Editing a minibinder against a bacterial DUF4265 protein

The target was a bacterial protein containing a DUF4265 domain. Its binding site spanned several strands and their adjoining loops and extended onto a neighbouring helix, presenting exposed backbone, nonpolar side chains and charges of both signs.

Target sequence: MEKVFISLNVVDGYPPVGVESVWAEKKDGNLYRIKNIPFYSKEVCFEDEVSTSKGSDGEAVFVAVVADEGNSTIRIIFFDGDESVPGLIMAEISNMGCSWEGMSKKFFSVNVPREVDFDEVVKYLEVKSEEGWLDYEYGKVRQ

Starting minibinder, 71 residues: MRFSDYSAAEVEYLQRRYASEEEFERRLRRFQEAVEDVFLELLRASGSSSGSVDVPFWSQDGDVDEIYLRA

Backbone model:
Amino acid sequence: MEKVFISLNVVDGYPPVGVESVWAEKKDGNLYRIKNIPFYSKEVCFEDEVSTSKGSDGEAVFVAVVADEGNSTIRIIFFDGDESVPGLIMAEISNMGCSWEGMSKKFFSVNVPREVDFDEVVKYLEVKSEEGWLDYEYGKVRQ
Amino acid sequence: MRFSDYSAAEVEYLQRRYASEEEFERRLRRFQEAVEDVFLELLRASGSSSGSVDVPFWSQDGDVDEIYLRA
């Protein structure tokens, strides 16, 4: 597995990072398959096939998505509260058929496969947001 | 113009979910502020002076790895 580096489009100070790396499996030529769920990119999803260019230090730099598996991404931020609740909510997201990765106790990135109803995931998260546990954001939406 | 962060197909989806671009933008700003706080905490905890950090992340199965972030 190798890292692919993604330059991010920062507008009005968001996202708070200009570059994010993802882990990827090298394919033929300059092609890679993405093997972790991006936390900030609004272009790249888990299992996307991407083209790259070489950076000045020989690193793989994202150029374009050339093929996808129909995956979408949602990001979740939890507010302070009962520390057991994020685990319960993320377990329910898994039960719906999603996978996820966490960067902290509060910030998670969710992969929504094509066979999972994206609207149903969003409806669940909206209920939890109305209850005051979290906010969520769309990454890439493919459905 | 936050819909401009998304493709035309995505905007069609978002327009079904939100009454206006202004409503979407208010919800997005709320999210963004909380996420900015998380990144600032990660930078502070790392001691980075460069704005670059290798950040641990974990999968739902408990596997741990690192990614690179740069401000």
């Amino acid at each position: 597995m190798e890292k692919v580096f993604i330059s991010l489009n920062v507008v009005d100070g968001y996202p708070p990072v200009g570059v994010e790396s993802v882990w990827a499996e090298k394919k033929d030529g300059n092609l890679y398959r993405i093997k972790n769920i991006p936390f900030y990119s609004k272009e790249v999803c888990f299992e996307d096939e991407v083209s790259t260019s070489k950076g000045s230090d020989g690193e793989a730099v994202f150029v374009a998505v050339v093929a996808d598996e129909g995956n979408s991404t949602i990001r979740i931020i939890f507010f302070d509260g009962d520390e057991s609740v994020p685990g319960l909510i993320m377990a329910e997201i898994s039960n719906m058929g999603c996978s996820w990765e966490g960067m902290s106790k509060k910030f998670f990135s969710v992969n929504v496969p094509r066979e999972v109803d994206f609207d149903e995931v969003v409806k669940y998260l909206e209920v939890k947001s109305e209850e005051g546990w979290l906010d969520y954001e769309y990454g890439k939406v493919r459905q | 113009m936050r819909f401009s962060d998304y493709s035309a197909a995505e905007v069609e989806y978002l327009q079904r979910r939100y009454a206006s671009e202004e409503e979407f933008e208010r919800r997005l700003r709320r999210f963004q502020e909380a996420v900015e706080d998380v990144f600032l905490e990660l930078l502070r905890a790392s001691g980075s002076s460069s704005g670059s950090v290798d950040v641990p992340f974990w999968s739902q199965d408990g596997d741990v790895d690192e990614i690179y972030l740069r401000a």

All structures and effects described here came from computational prediction, and none was confirmed by experiment. Each design added several edits to the baseline, the best binder up to that point, so no outcome could be assigned to a single edit. Edits always refer to the binder, and target residues are identified as such.

1. As a result of D5E, R30H, F57H and Y68H, predicted affinity decreased. In the second helix, H30 replaced a salt bridge to target D135 with a hydrogen bond. On the strands, H57 hydrogen-bonded to target E101 but lost target W23, and H68 lost target V19. E5 added little. The small, polar histidines probably covered these surfaces less well, and the starting binder remained the baseline.

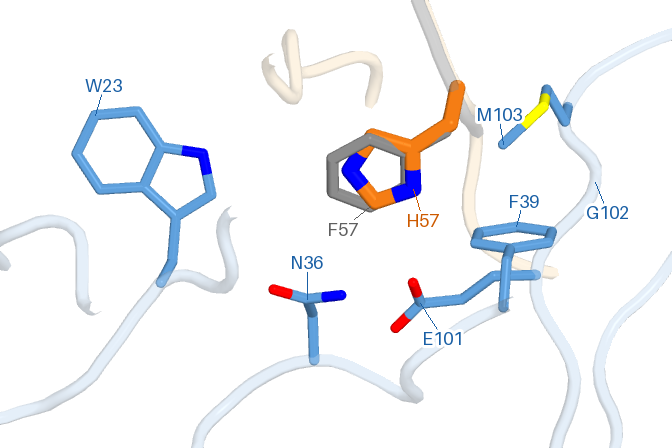
F57H beside target W23, N36, F39 and E101, with the old side chain gray, the new one orange and target residues blue. Here and below, any dashes link polar atoms that lie close in one sampled model; some don't hold up in repeat predictions, and the text doesn't count them.

2. With Y13R, Q32E, F39K and F57V, the binder appeared in the model to bind about as tightly as the baseline. In the first helix, R13 turned a hydrogen bond to target D119 into a salt bridge, whereas E32 brought a like charge near target E137. K39 still lay against target P16 and V17, and V57 settled on target F39 and M103. Gains and losses may have cancelled, and the edits were not kept.

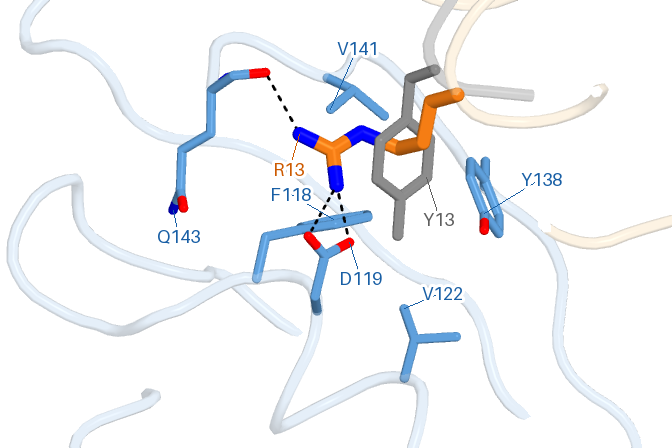
Y13R with target F118, D119, Y138, V141 and Q143.

3. The binder bearing R2F, Y6Q, V38D and Y68W was predicted to engage the target less tightly than the baseline did. In the N-terminal loop, Q6 gave up the tyrosine's packing on target K42 and Y138 and its hydrogen bond to the Y138 backbone. D38 bonded to target S104 but put a charge against nonpolar target I77. W68 reproduced the old contacts and F2 made no steady ones, leaving positions 6 and 38 as the likelier causes.

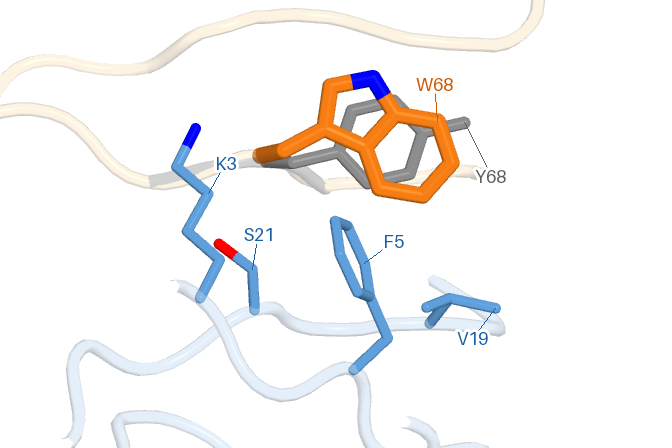
Y68W with target K3, F5, V19 and S21.

4. The modelled interaction of the S7E, R30V, F31W and D54G variant lost strength against the baseline. W31, in the second helix, kept the phenylalanine's contacts around target I77 and added hydrogen bonds to target Y14 and E137. However, V30 and G54 removed the salt bridges to target D135 and K3, respectively, and E7 found no steady partner. The lost charge pairs may have outweighed anything the larger ring offered.

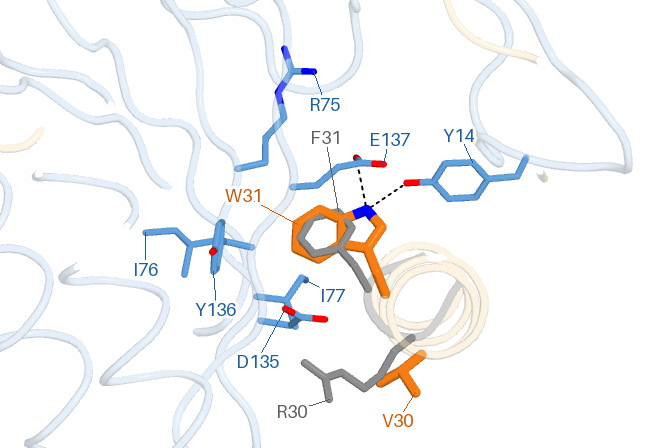
F31W and R30V with target Y14, R75, I77, D135 and E137.

5. After D5F, Y13Q, D65F and Y68E, the binder was predicted to bind more loosely. F5 found new packing on target Y14, P15 and K42, but Q13 largely withdrew from the patch around target F118 and D119. F65 only grazed target W23, and E68 kept its backbone pairing with target S21 while losing target V19. Binder E10 also lost its salt bridge to target K140. Looser contact along the first helix plausibly contributed.

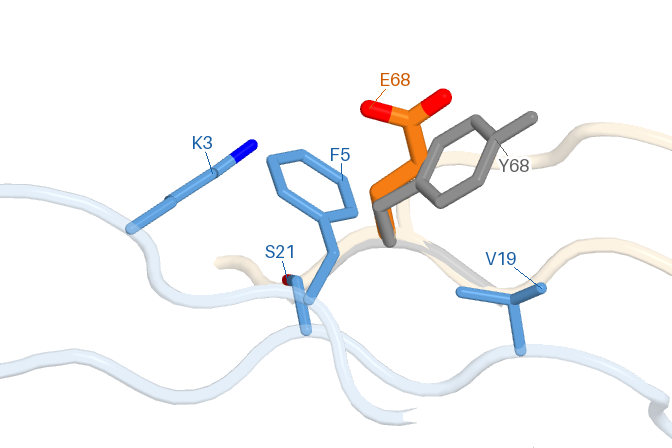
Y68E with target K3, F5, V19 and S21.

6. As a result of F24Y, D54N, F57W and R70Q, computed affinity fell. Y24 lay against target Y138 as before, but neutral N54 could not sustain the salt bridge to target K3. W57 lost contact with target F39, and Q70 kept its backbone hydrogen bonds while losing side-chain packing on target V19. These seemingly conservative edits removed contacts from both binder strands without adding any.

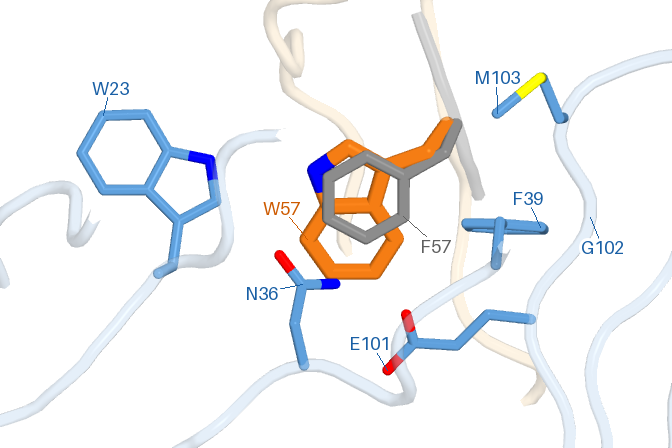
F57W with target W23, N36, F39 and E101.

7. With A9R, Y13K, E36R and Y68E, the binder appeared in the model to bind more tightly. R9 reached the target's C-terminal R142 and Q143, which alanine had not, and K13 formed a salt bridge with target D119. R36 exchanged packing on target Y14 for a hydrogen bond to the target G13 backbone. E68 now paired with target K3, and binder R70 with target E59. Better charge matching probably helped, although Y68E had also appeared in the weaker design 5. This design became the baseline.

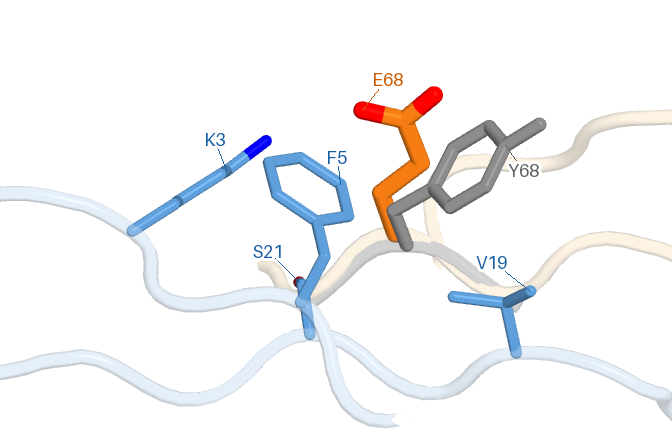
Y68E with target K3, F5, V19 and S21.

8. The binder bearing Y6F, E10Q, R27Y and D65K was predicted to engage the target less tightly than the new baseline did. In the second helix, Y27 reached the target Y136 backbone but forfeited arginine's salt bridges to target E126 and D135. F6 lacked the hydroxyl that had bonded to target K42, Q10 lost target V141, and K65 only brushed target W23. This acidic part of the target seemed to suit a cation better than a ring.

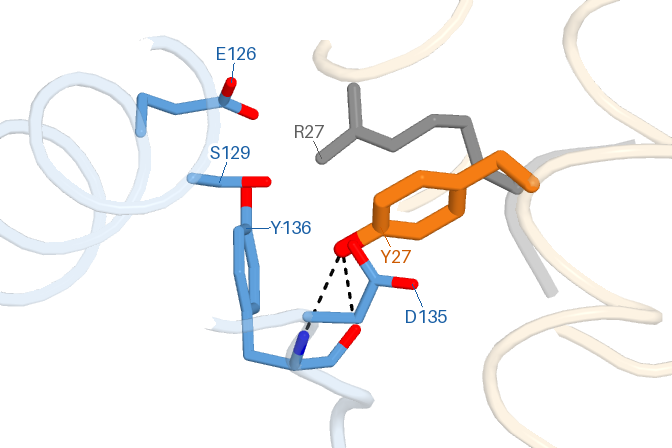
R27Y with target E126, S129, D135 and Y136.

9. The modelled interaction of the V35K, S59H, Q60M and L69E variant lost a great deal of strength against the baseline. The binder could not be placed reliably, so only the old contacts offered clues. V35 had sat against target Y14, I77 and F107, and L69 against target V17, E20, Y40 and M103. Burying charges in these largely nonpolar sites was probably costly. M60 also lacked the amide that had bonded to target S94, while S59 had made little contact.

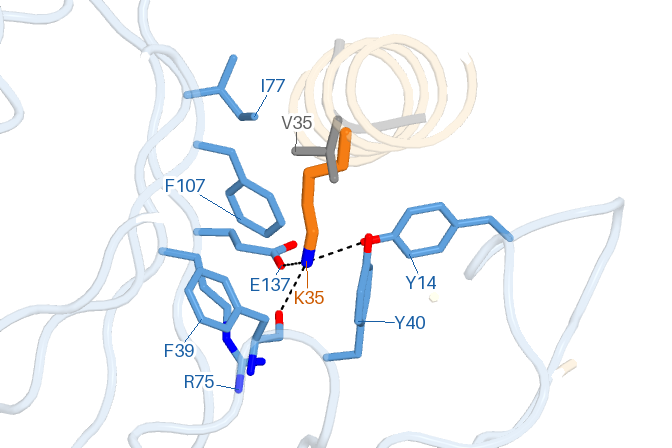
V35K with target Y14, Y40, I77 and F107.

10. After E10F, R30Y, Q32Y and Q60E, the binder likely bound more loosely, according to the prediction. F10 gained packing on target F118 and Y138, and Y32 hydrogen-bonded to target E137. Against this, Y30 lost the salt bridge to target D135. E60, in the loop between the binder's strands, kept its bond to target S94 but lost those to the target W100 backbone. Glutamate lacks glutamine's side-chain hydrogen-bond donor, which may explain part of that loss.

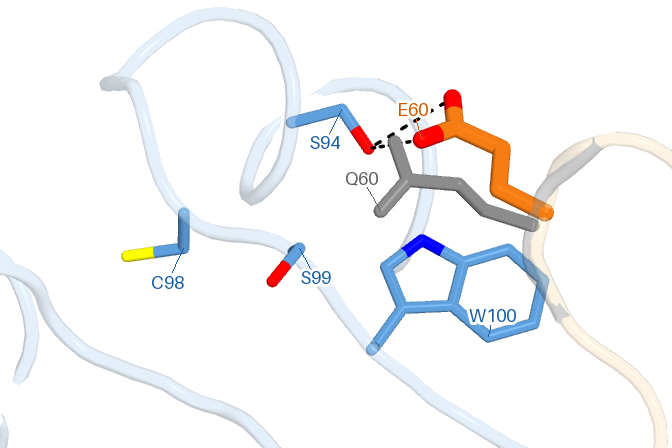
Q60E with target S94, S99 and W100.

11. As a result of R30Y, F57E, Q60T and L69V, predicted affinity dropped sharply. The binder shifted on the target. E57 left the patch around target W23 and F39, T60 lost the hydrogen bonds to target S94 and W100, and the shorter V69 scarcely reached target M103. Y30 traded its salt bridge for packing on target F79. Backbone bonds from binder W58 and E66 also disappeared, suggesting that the edited side chains had helped hold the strands in place.

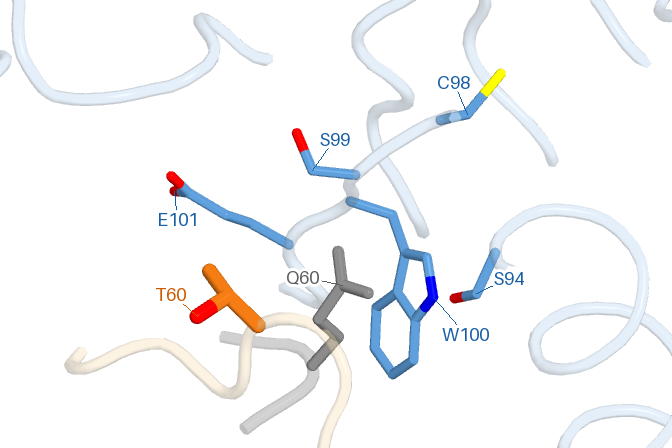
Q60T with target S94, S99, W100 and E101.

12. With Y6N, F39L, L42Y and W58L, the binder appeared in the model to bind far less tightly. On the first strand, L58 kept the backbone pairing with target G102 but lost tryptophan's packing across target G102, M103 and S104. L39 lost target V17 and N6 lost target K42, while Y42 added a hydrogen bond to the target M103 backbone. Strand pairing seemed insufficient without a broad side chain lying over it.

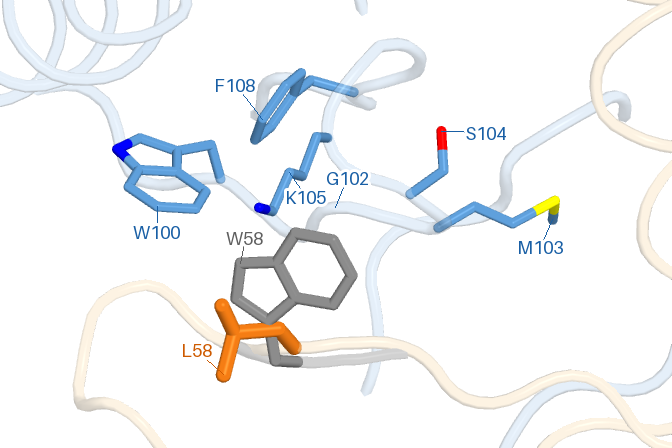
W58L with target G102, M103, S104 and F108.

13. The binder bearing K13R, Q32E, R36E and D65F was predicted to engage the target about as tightly as the baseline did. R13 preserved the salt bridge to target D119 and also reached target Y138 and Q143. E36 returned to packing on target Y14, E32 sat near the like-charged target E137, and F65 made only slight contact with target W23. Either cation seemed acceptable at position 13, and the baseline was retained.

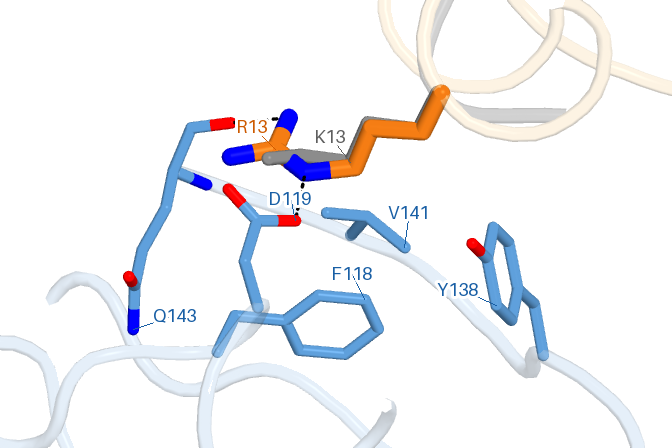
K13R with target F118, D119, Y138, V141 and Q143.

14. The modelled interaction of the R16K, R36M, P56E and L69K variant lost strength against the baseline. K69 left leucine's site among target V17, Y40 and M103, and the flanking salt bridges to target K3 and E59 vanished. K16 lost its pairing with target D119, M36 lay on target Y14 and P16, and E56 remained peripheral. As with glutamate and valine, replacing L69 accompanied weaker predicted binding, consistent with a site needing a sizeable nonpolar group.

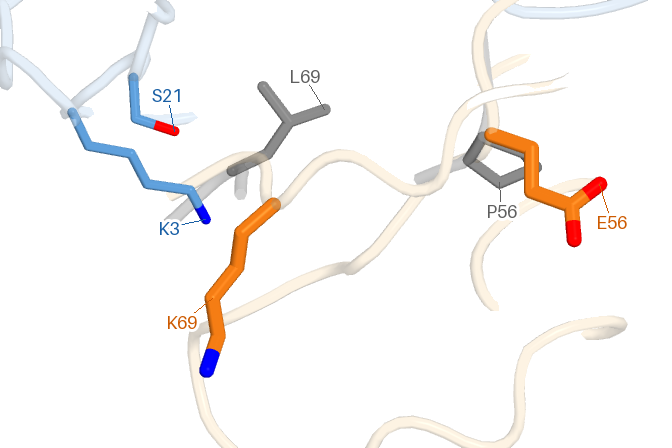
L69K and P56E with target K3 and S21, the old binder laid onto the new pose.

15. After D5Q, L28M, Q32D and F39Y, the binder was predicted to bind more tightly. Where aspartate had made no steady contact, Q5 hydrogen-bonded to the backbone of target N9 and Y14 and rested on target V11 and K42. Binder R2 also formed a salt bridge with target E137. D32 and Y39 preserved the earlier packing, while M28 loosened from target E137. Anchoring of the N-terminal loop was the most plausible source of the gain, and this design became the baseline.

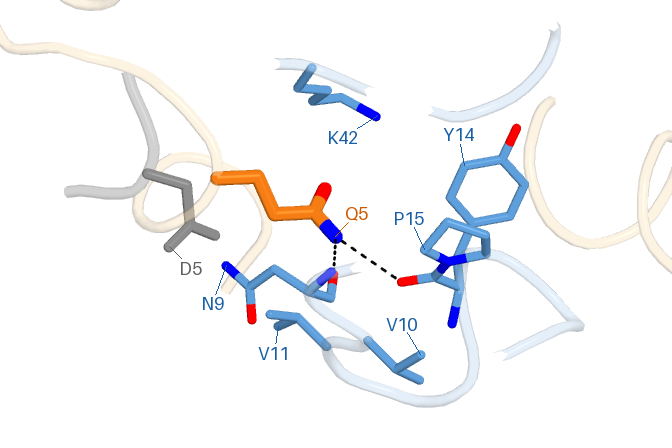
D5Q with target N9, V11, Y14 and K42.

16. As a result of L14Y, R27E, D54V and E66F, computed affinity decreased. E27 placed a negative charge by the target's acidic patch and lost the bonds to target E126 and S129, while V54 removed the salt bridge to target K3. Binder Y14 added a hydrogen bond to the target Y138 backbone, and F66 kept its backbone bond to target W23. The broken charge pairs again offered the simplest explanation.

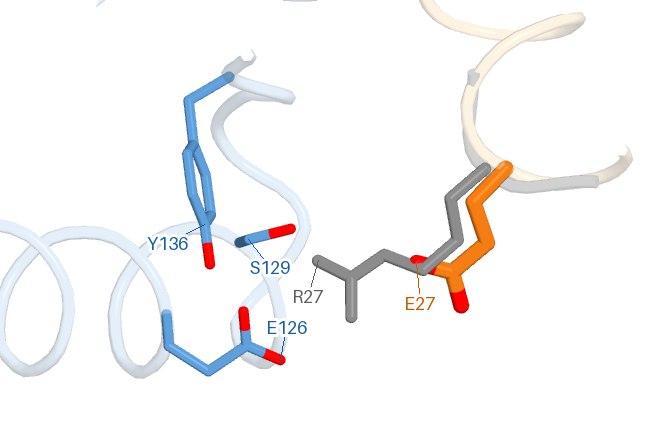
R27E with target E126, S129 and Y136.

17. With Y6A, D32E, A34I and E66D, the binder appeared in the model to bind less tightly. A6 lost tyrosine's hold on target K42 and Y138. The longer E32 brought its charge near target E137, and binder R2 lost its salt bridge to that residue. I34 extended its packing from target I77 to F79, and D66 changed no contacts. Release of the N-terminal loop probably outweighed the added packing.

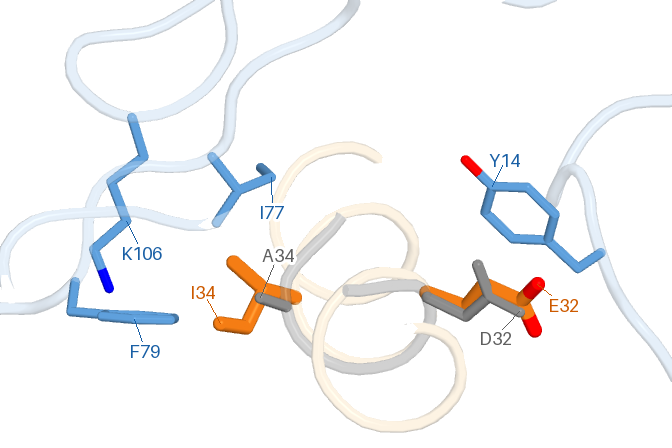
A34I and D32E with target Y14, I77 and F79.

18. The binder bearing Y6F, L14N, R36Y and L42F was predicted to engage the target less tightly than the baseline did. F6 still lay against target K42 but lost the hydrogen bond to the target Y138 backbone, pointing to a role for the tyrosine hydroxyl. N14, Y36 and F42 kept their predecessors' partners, target Y138, P16 and M103, so the contacts did not reveal whether these edits mattered.

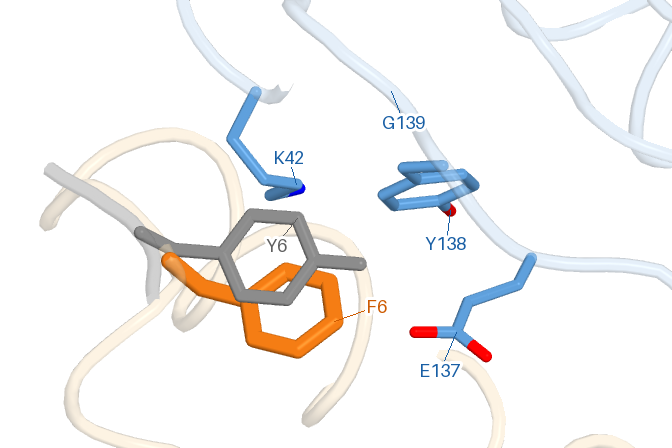
Y6F with target K42, E137, Y138 and G139.

19. The modelled interaction of the R9S, K13N, D32Y and A34I variant roughly kept the strength of the baseline. S9 let go of the target's C-terminus, and N13 replaced the salt bridge to target D119 with hydrogen bonds to target D119 and Y138. Y32 bonded to target E137, which binder R2 released, and I34 again reached target F79. The new contacts may have offset the losses, so neither R9 nor K13 seemed indispensable. The baseline was unchanged.

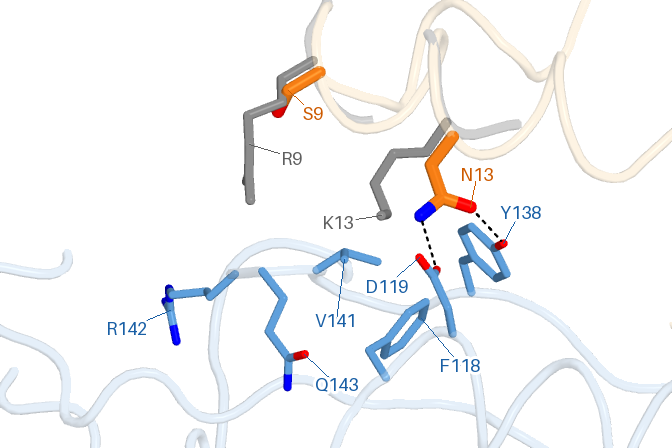
K13N and R9S with target F118, D119, Y138, V141 and Q143.

Design 15 was the best overall, combining A9R, Y13K, E36R and Y68E with D5Q, L28M, Q32D and F39Y. Its interface was modelled with confidence, and it was predicted to bind far more tightly than the starting binder.

Final sequence: MRFSQYSAREVEKLQRRYASEEEFERRMRRFDEAVRDVYLELLRASGSSSGSVDVPFWSQDGDVDEIELRA

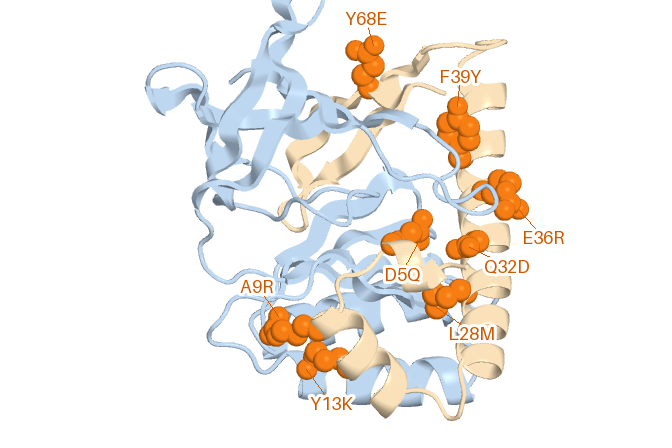
The final complex, with the target pale blue, the binder pale orange and the side chains that differ from the start as orange spheres.

The predictions favored a binder whose strands paired with the target backbone at G102 and along G18 to W23, supported by well-fitted side chains. These were W58 over target G102 to S104, Q60 at target S94 and W100, L69 against target V17, Y40 and M103, and a nonpolar residue at 57, where valine was tolerated alongside other edits. In the second helix, they favored aromatic F31 and nonpolar V35 around target I77.

Around this core, the predictions favored R27 and R30 facing target E126 and D135, and D54 and E68 facing target K3. Position 13 was best served by a side chain able to bond to target D119, and the N-terminal loop by polar Q5 and Y6 with its hydroxyl intact. Positions 32 and 39 were more permissive. The edits to avoid, as judged from combined changes, were charges at 35, 57 or 69, smaller side chains at 58, 60 or 69, and replacement of Y6, R27, R30 or D54.